User: The target is a VRR-NUC domain-containing protein, and the binder is a nanobody.

Target sequence: MRESEIERRLAVSVKKMGGMAVKFTSPGLDGVPDRIVLLPGRKIAFVELKAPGKKPRPLQVKRMRQLKSLGFPVYVVDGVEQIGGVLDEICAT

Starting nanobody: QVQLVETGGGLVQPGGSLRLSCTASGFTFSRYYMNWVRQAPGKGLEWLSLIRADGGSTSYADSVKGRFTISRDNAKNTLYLQMNSLQPDDTAVYFCARSVEGIPTIYLEWLHHWGQGTQVTVSS

Predicted starting complex, target first:
Amino acid sequence: MRESEIERRLAVSVKKMGGMAVKFTSPGLDGVPDRIVLLPGRKIAFVELKAPGKKPRPLQVKRMRQLKSLGFPVYVVDGVEQIGGVLDEICAT
Amino acid sequence: QVQLVETGGGLVQPGGSLRLSCTASGFTFSRYYMNWVRQAPGKGLEWLSLIRADGGSTSYADSVKGRFTISRDNAKNTLYLQMNSLQPDDTAVYFCARSVEGIPTIYLEWLHHWGQGTQVTVSS
């Protein structure tokens, strides 16, 4: 399964919940997560997408830790089976 | 409310075996990855093993590979750890923890829901 299929499945699932999964870029800051997930009720999380079995690079891990230290939820998704649990956690925040 | 309860700990002789259980409630168990983590006396937390939501993939810390086996029964909302060839340095409190991510070992701070733990003591 390719990363692009995981991305598509995430976007569909988020839209079904009334939310948006948008691409996140920061020209001045390398290694940021690929996506921001926004759900009704002011729910927000950053999501790094990976092909199955791939791990984030060290710089990506550093950025994820920085975001978590500010209080934002951050997830790594490398399989479509994760999406339900990730969205459940975002909704519970 | 999310609840995880570990059972099956106890005293065992070196070379012995134990099977730990972790019963889950308050969430859809089959949507989550599950982890085992331990804390030896006076030591930090050590991640041991992860199993993906459908039970299709597992991973292990080098310290327990070949001796410990993680499994799950999604119909019973229960996670298991079969521990074989136990040695005194396996003495610890064992915790189960849920996650939604497959990055288990370096990032214990990403595990937000934990059980209370069960004591395992390996001694002559």

What does the site look like?

Model: Every structure and outcome here is a computed prediction, not a measurement. Numbering each chain sequentially, the target offers an acidic side (Asp78, Glu81, Asp88, Glu89), a basic side (Lys55, Arg65, Lys68) and nonpolar surface around Val61, Met64, Tyr75 and Val86. The nanobody's CDR1 and CDR2 loops face the acidic side, while CDR3 reaches across to the basic one.

User: Should glutamate in place of Thr105, with leucine in place of Ile106, be avoided?

Model: No, the pair boosts predicted binding and is carried forward. In CDR3, Thr105 has no steady contact, whereas Glu105 takes over Ile106's backbone hydrogen bond to target Arg65. Leu106 packs against target Val61 and Met64, and its backbone bonds to Lys68. That nonpolar packing may outweigh losses elsewhere, including binder Arg98's salt bridge to target Glu89.

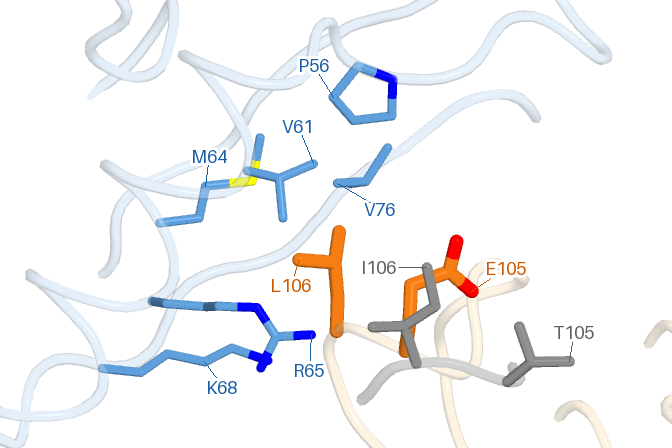
Glutamate in place of Thr105 and leucine in place of Ile106, old binder overlaid on the new pose, with old side chains gray, new ones orange and target residues, including Val61, Met64 and Arg65, blue. These views use one predicted model apiece and draw its polar contacts as dashes; the discussion ignores those that don't recur across predictions.

User: Is serine in place of Ala53, with phenylalanine in place of Tyr107, likely to hurt the interaction?

Model: No, it is predicted to help, and both stay. CDR2 position 53 only grazes target Glu81 either way. In CDR3, Phe107 loses tyrosine's faint touch on target Lys68, while binder Trp110 gains packing against target Arg65. These small shifts don't clearly explain the gain.

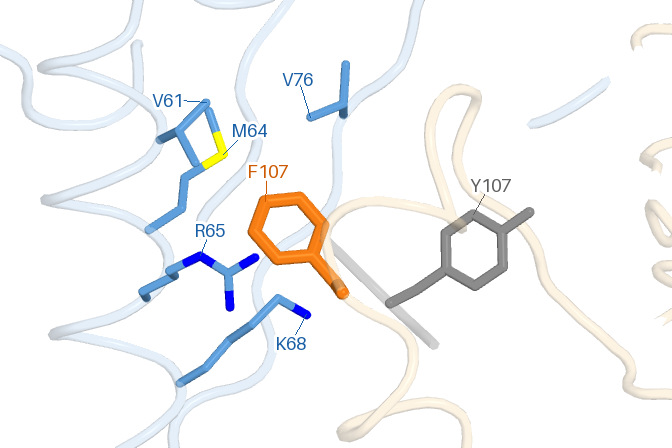
Phenylalanine in place of Tyr107, with target Val61, Arg65 and Lys68.

User: Is binding gained or reduced with phenylalanine in place of Tyr32 and serine in place of both Tyr33 and Glu101?

Model: Gained, as modelled, making this the best design so far. In CDR1, Phe32 keeps target Gly85 and adds Glu89, while Ser33 gives up tyrosine's contacts with target Glu81 and Gln82. CDR3 position 101 makes little contact either way. Removing a negative charge near the acidic side may help, but no single substitution can be credited.

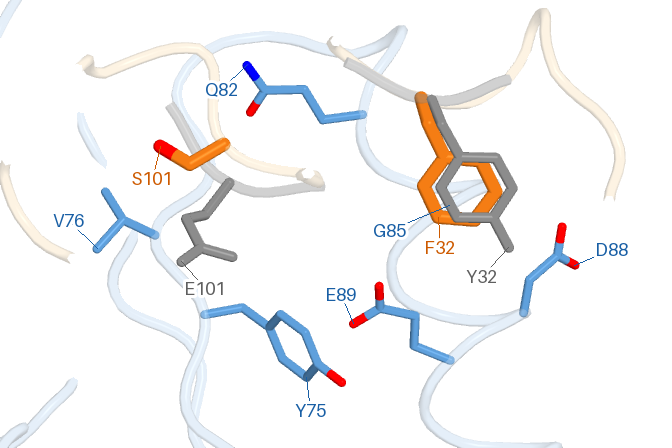
Phenylalanine in place of Tyr32 and serine in place of Glu101, with target Val76, Gly85 and Glu89.

User: Is the variant with serine in place of Asp54, alanine in place of Ser101 and phenylalanine in place of Ile103 the better binder?

Model: No, it is predicted worse. In CDR2, Ser54 removes a like-charge pairing with target Glu81. In CDR3, Ala101 settles against target Tyr75 and Val76, and Phe103 covers more of the target's Lys55 loop than isoleucine does. Binder Arg31 and Val100 lose some packing, however, which may offset those additions.

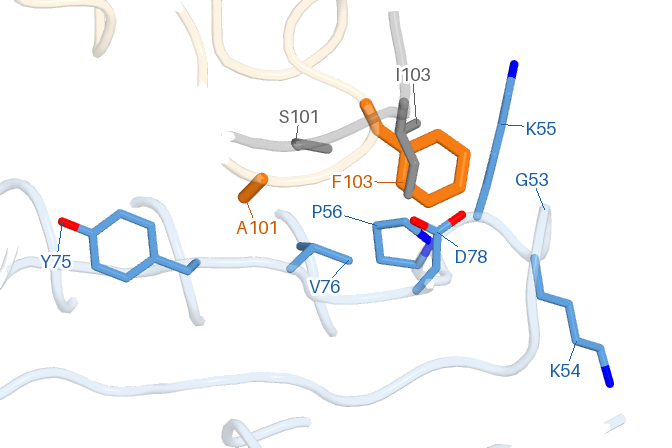
Alanine in place of Ser101 and phenylalanine in place of Ile103, with target Lys55, Tyr75 and Val76.

User: What are arginine in place of Val100 and glutamine in place of Trp110 likely to do?

Model: They greatly diminish predicted binding, and no reliable pose emerges. In CDR3, Val100 nestles among target Tyr75, Gly85, Val86 and Glu89, and Trp110 lies against Met64, Arg65 and Lys68. Polar replacements probably suit these packing roles poorly.

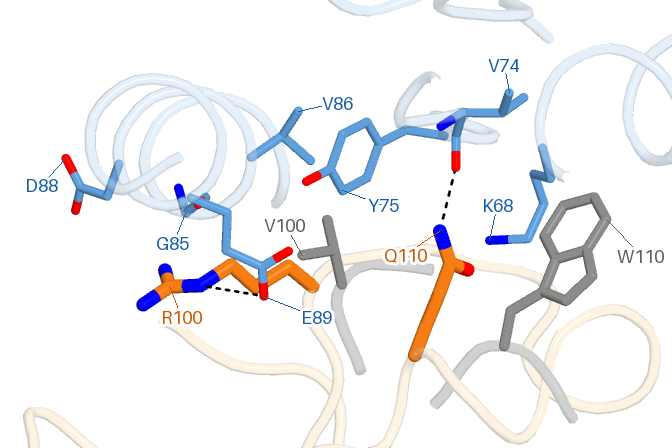
Arginine in place of Val100 and glutamine in place of Trp110, with target Lys68, Tyr75 and Val86.

User: Should leucine in place of Val100 be avoided?

Model: Yes, predicted binding drops sharply. Leucine still meets target Gly85, Val86 and Glu89 but loses Tyr75 and Gln82, and binder Phe32 loses its packing too. Both side chains are hydrophobic, so valine's compact shape seems to matter.

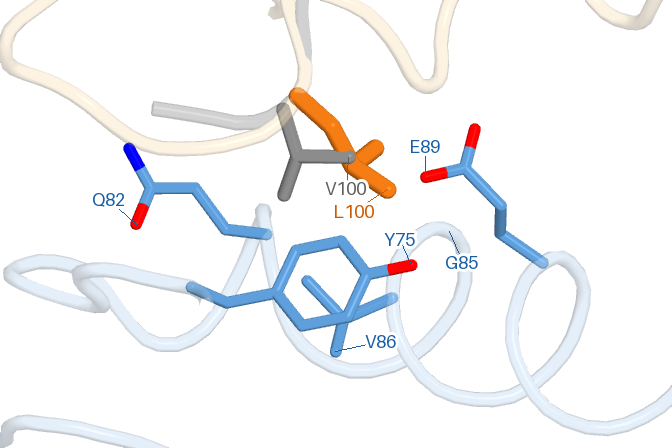
Leucine in place of Val100, with target Tyr75, Gly85 and Val86.

User: Is tyrosine in place of both Arg52 and Ser101 likely to hurt the interaction?

Model: Yes, it is expected to hurt badly. Arg52 in CDR2 forms salt bridges with target Asp78 and Glu81. Tyrosine touches both and hydrogen-bonds to Asp78, but cannot balance their charge. Tyr101's packing against target Val76 apparently doesn't compensate.

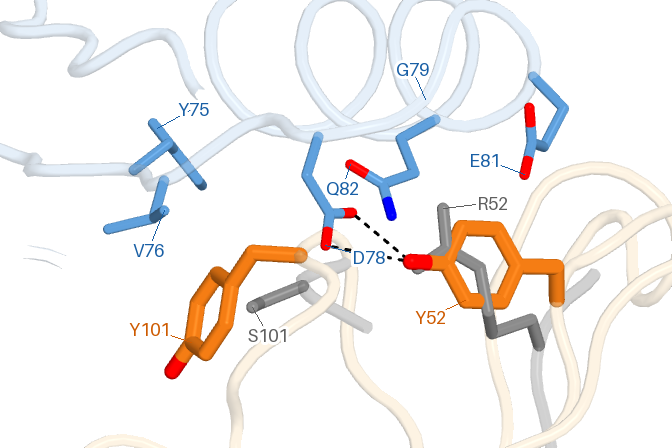
Tyrosine in place of Arg52 and Ser101, with target Val76, Asp78 and Glu81.

User: Is binding gained or reduced with lysine in place of Ser53?

Model: Greatly reduced in the prediction, which cannot place the nanobody with confidence. Serine only brushes target Glu81. Lysine offers a complementary charge, but may be too long for this spot.

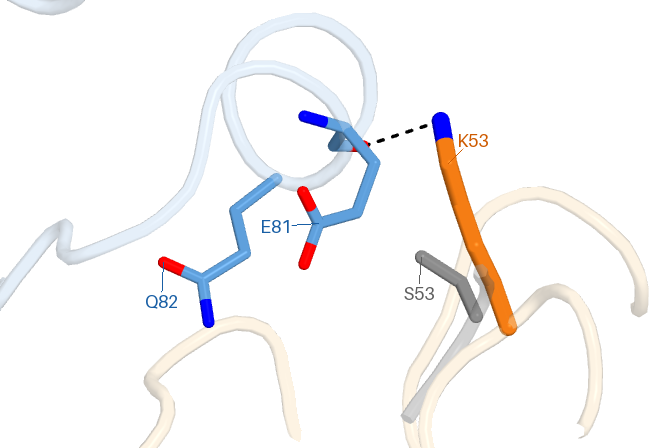
Lysine in place of Ser53, with target Glu81 and Gln82.

User: Is the variant with glutamine in place of Phe32 and tyrosine in place of Glu109 the better binder?

Model: No, it is predicted far worse. Gln32 hardly reaches target Gly85, whereas the ring rests on both Gly85 and Glu89. In CDR3, Tyr109 forfeits the salt bridge to target Arg65 and finds no steady partner. Either loss could be responsible.

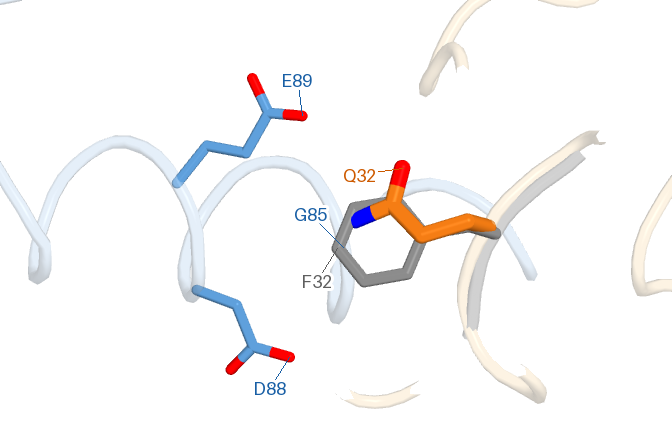
Glutamine in place of Phe32, with target Gly85, Asp88 and Glu89.

User: What are isoleucine in place of Arg31, glycine in place of Arg52 and glutamate in place of Asp54 likely to do?

Model: They severely diminish modelled binding. Ile31 in CDR1 still touches target Asp88, without arginine's salt bridge. Gly52 loses the bridges to target Asp78 and Glu81, and Glu54 loses aspartate's contact with Glu81. Stripping positive charge from this face probably costs the most.

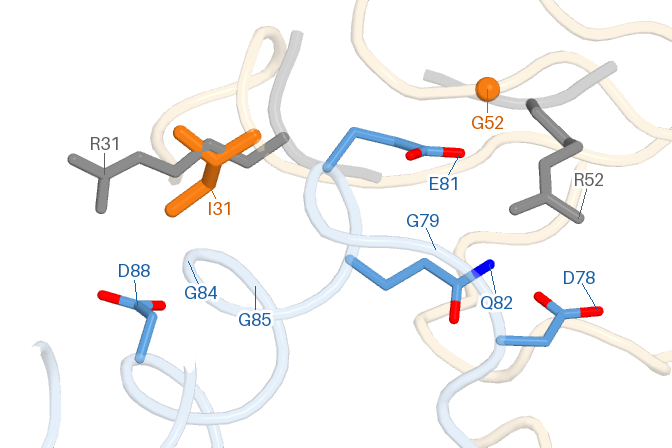
Isoleucine in place of Arg31 and glycine in place of Arg52, with target Asp78, Glu81 and Asp88.

User: Should isoleucine in place of Arg52 be avoided?

Model: Yes, predicted binding falls steeply. The salt bridges to target Asp78 and Glu81 give way to a glancing touch on Glu81. This lone substitution isolates Arg52's importance, probably as the counter-charge for both acids.

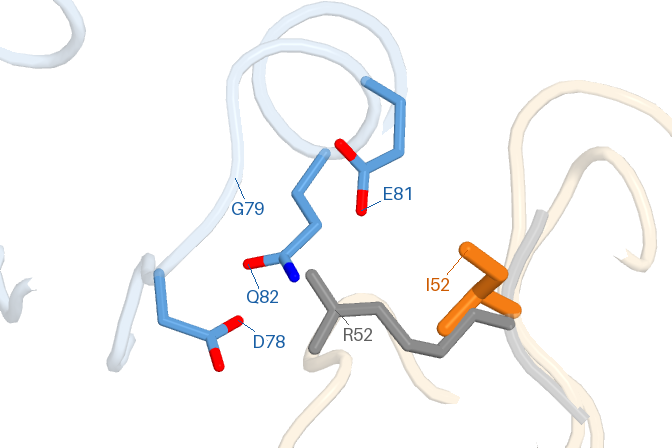
Isoleucine in place of Arg52, with target Asp78 and Glu81.

User: Is threonine in place of Arg52, with tyrosine in place of Leu106, likely to hurt the interaction?

Model: Yes, the predicted harm is large. Thr52 scarcely reaches target Glu81. Tyr106 keeps target Val61, trades Pro56 for Lys55 and adds a backbone hydrogen bond to Arg65. Losing arginine's salt bridges could explain the drop, so tyrosine's own effect is unclear.

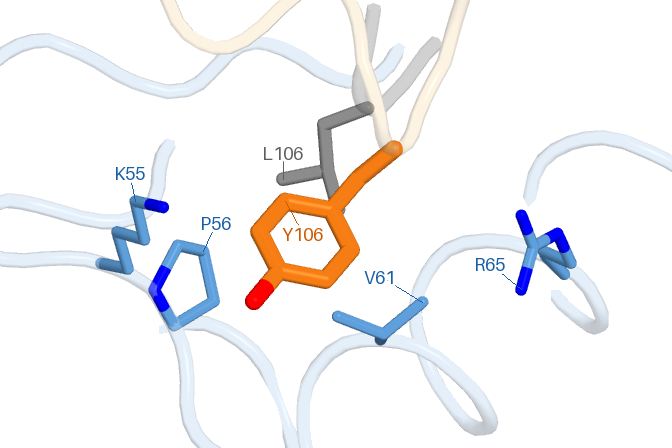
Tyrosine in place of Leu106, with target Lys55, Val61 and Arg65.

User: Is binding gained or reduced with leucine in place of Phe32 and arginine in place of Trp110?

Model: Much reduced, as computed, with no dependable pose. The substitutions remove rings that rest on the target's Gly85 and Met64 helices, respectively. Arg110 might also be repelled by target Arg65 and Lys68.

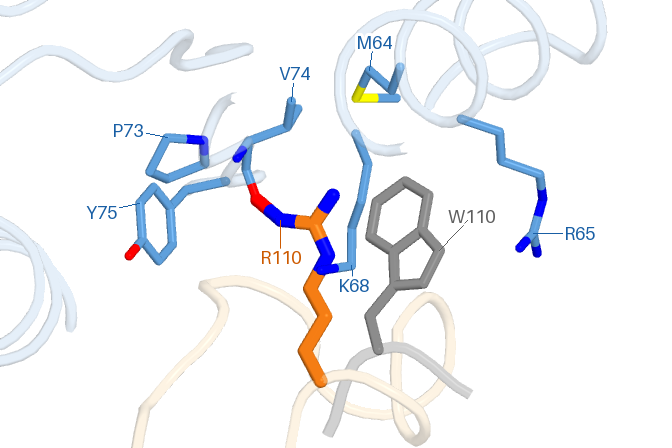
Arginine in place of Trp110, with target Met64, Arg65 and Lys68.

User: Is the variant with tyrosine in place of Ser53 and serine in place of Arg98 the better binder?

Model: No, it is predicted far worse, and its pose is uncertain. In the best design so far, CDR3's Arg98 again forms a salt bridge with target Glu89, which serine cannot. Tyr53 may also crowd target Glu81.

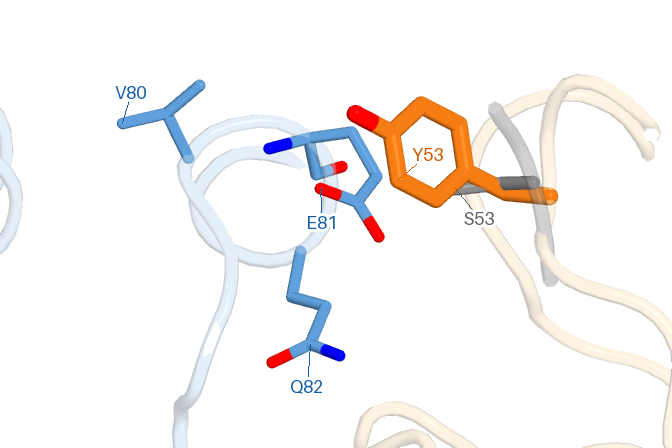
Tyrosine in place of Ser53, overlaid on the earlier design's pose, with target Val80, Glu81 and Gln82.

User: What's histidine in place of Arg31 likely to do?

Model: It enhances predicted binding and is kept. His31 preserves the packing against target Gly84 and Asp88, exchanging the Asp88 salt bridge for a hydrogen bond. Binder Phe32 now reaches target Asp88 too, so the compact ring may let CDR1 sit more snugly.

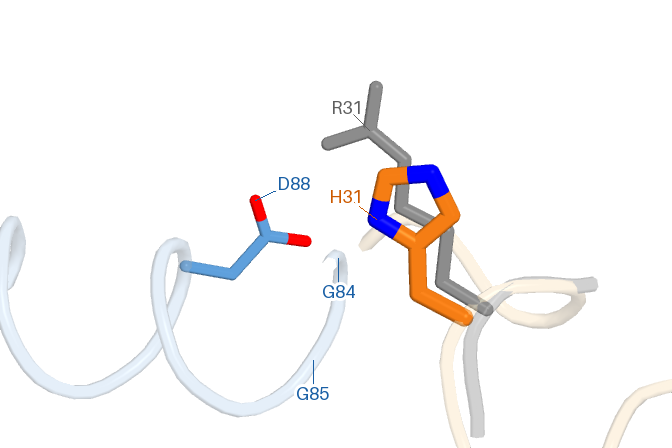
Histidine in place of Arg31, with target Gly84, Gly85 and Asp88.

User: Should phenylalanine in place of Ser53 be avoided?

Model: Yes, predicted binding drops greatly. The ring presses against target Glu81, which serine only skims, and binder Phe32 loses target Asp88. Other contacts appear, including a salt bridge from binder Glu105 to target Lys55, so contacts alone don't explain it. Together with lysine and tyrosine here, it suggests a size limit.

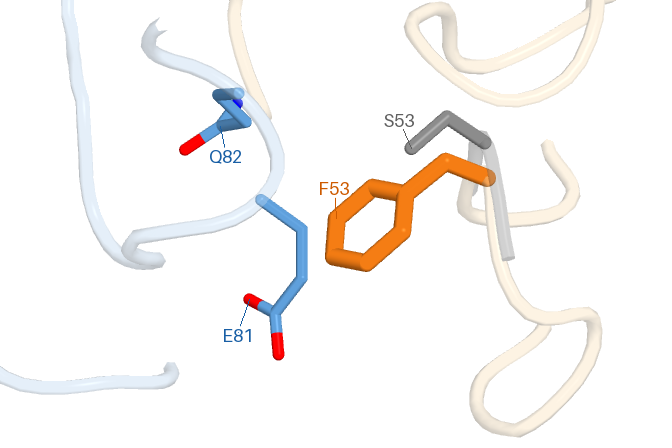
Phenylalanine in place of Ser53, with target Glu81 and Gln82.

User: Which design is best overall?

Model: The one carrying His31, Phe32, Ser33, Ser53, Ser101, Glu105, Leu106 and Phe107. It is predicted to bind far better than the start, with a confidently modelled interface.

Final nanobody: QVQLVETGGGLVQPGGSLRLSCTASGFTFSHFSMNWVRQAPGKGLEWLSLIRSDGGSTSYADSVKGRFTISRDNAKNTLYLQMNSLQPDDTAVYFCARSVSGIPELFLEWLHHWGQGTQVTVSS

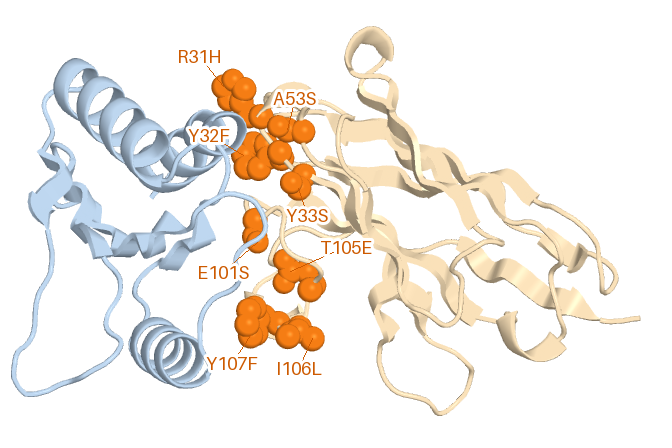
The final complex, target pale blue and binder pale orange, with side chains that differ from the start as orange spheres.

User: What does this target want from a binder?

Model: The predictions favor complementary charges around close packing. Binder Arg52 pairs with target Asp78 and Glu81, binder Arg98 with target Glu89, and binder Glu109 with target Arg65, though only Arg52 is tested alone.

For packing, they favor a compact valine at binder position 100 against target Tyr75 and Val86, and histidine and phenylalanine at 31 and 32 along the target's Gly84 to Glu89 stretch. Less directly, they support hydrophobic CDR3 residues: Ile103 on target Val76, Phe107 on target Val61 and Trp110 on target Met64.

They disfavor replacing binder Arg52, enlarging Val100 or putting a large side chain at 53, and probably also removing the rings at 32 and 110. Extra contacts alone do not ensure better predicted binding.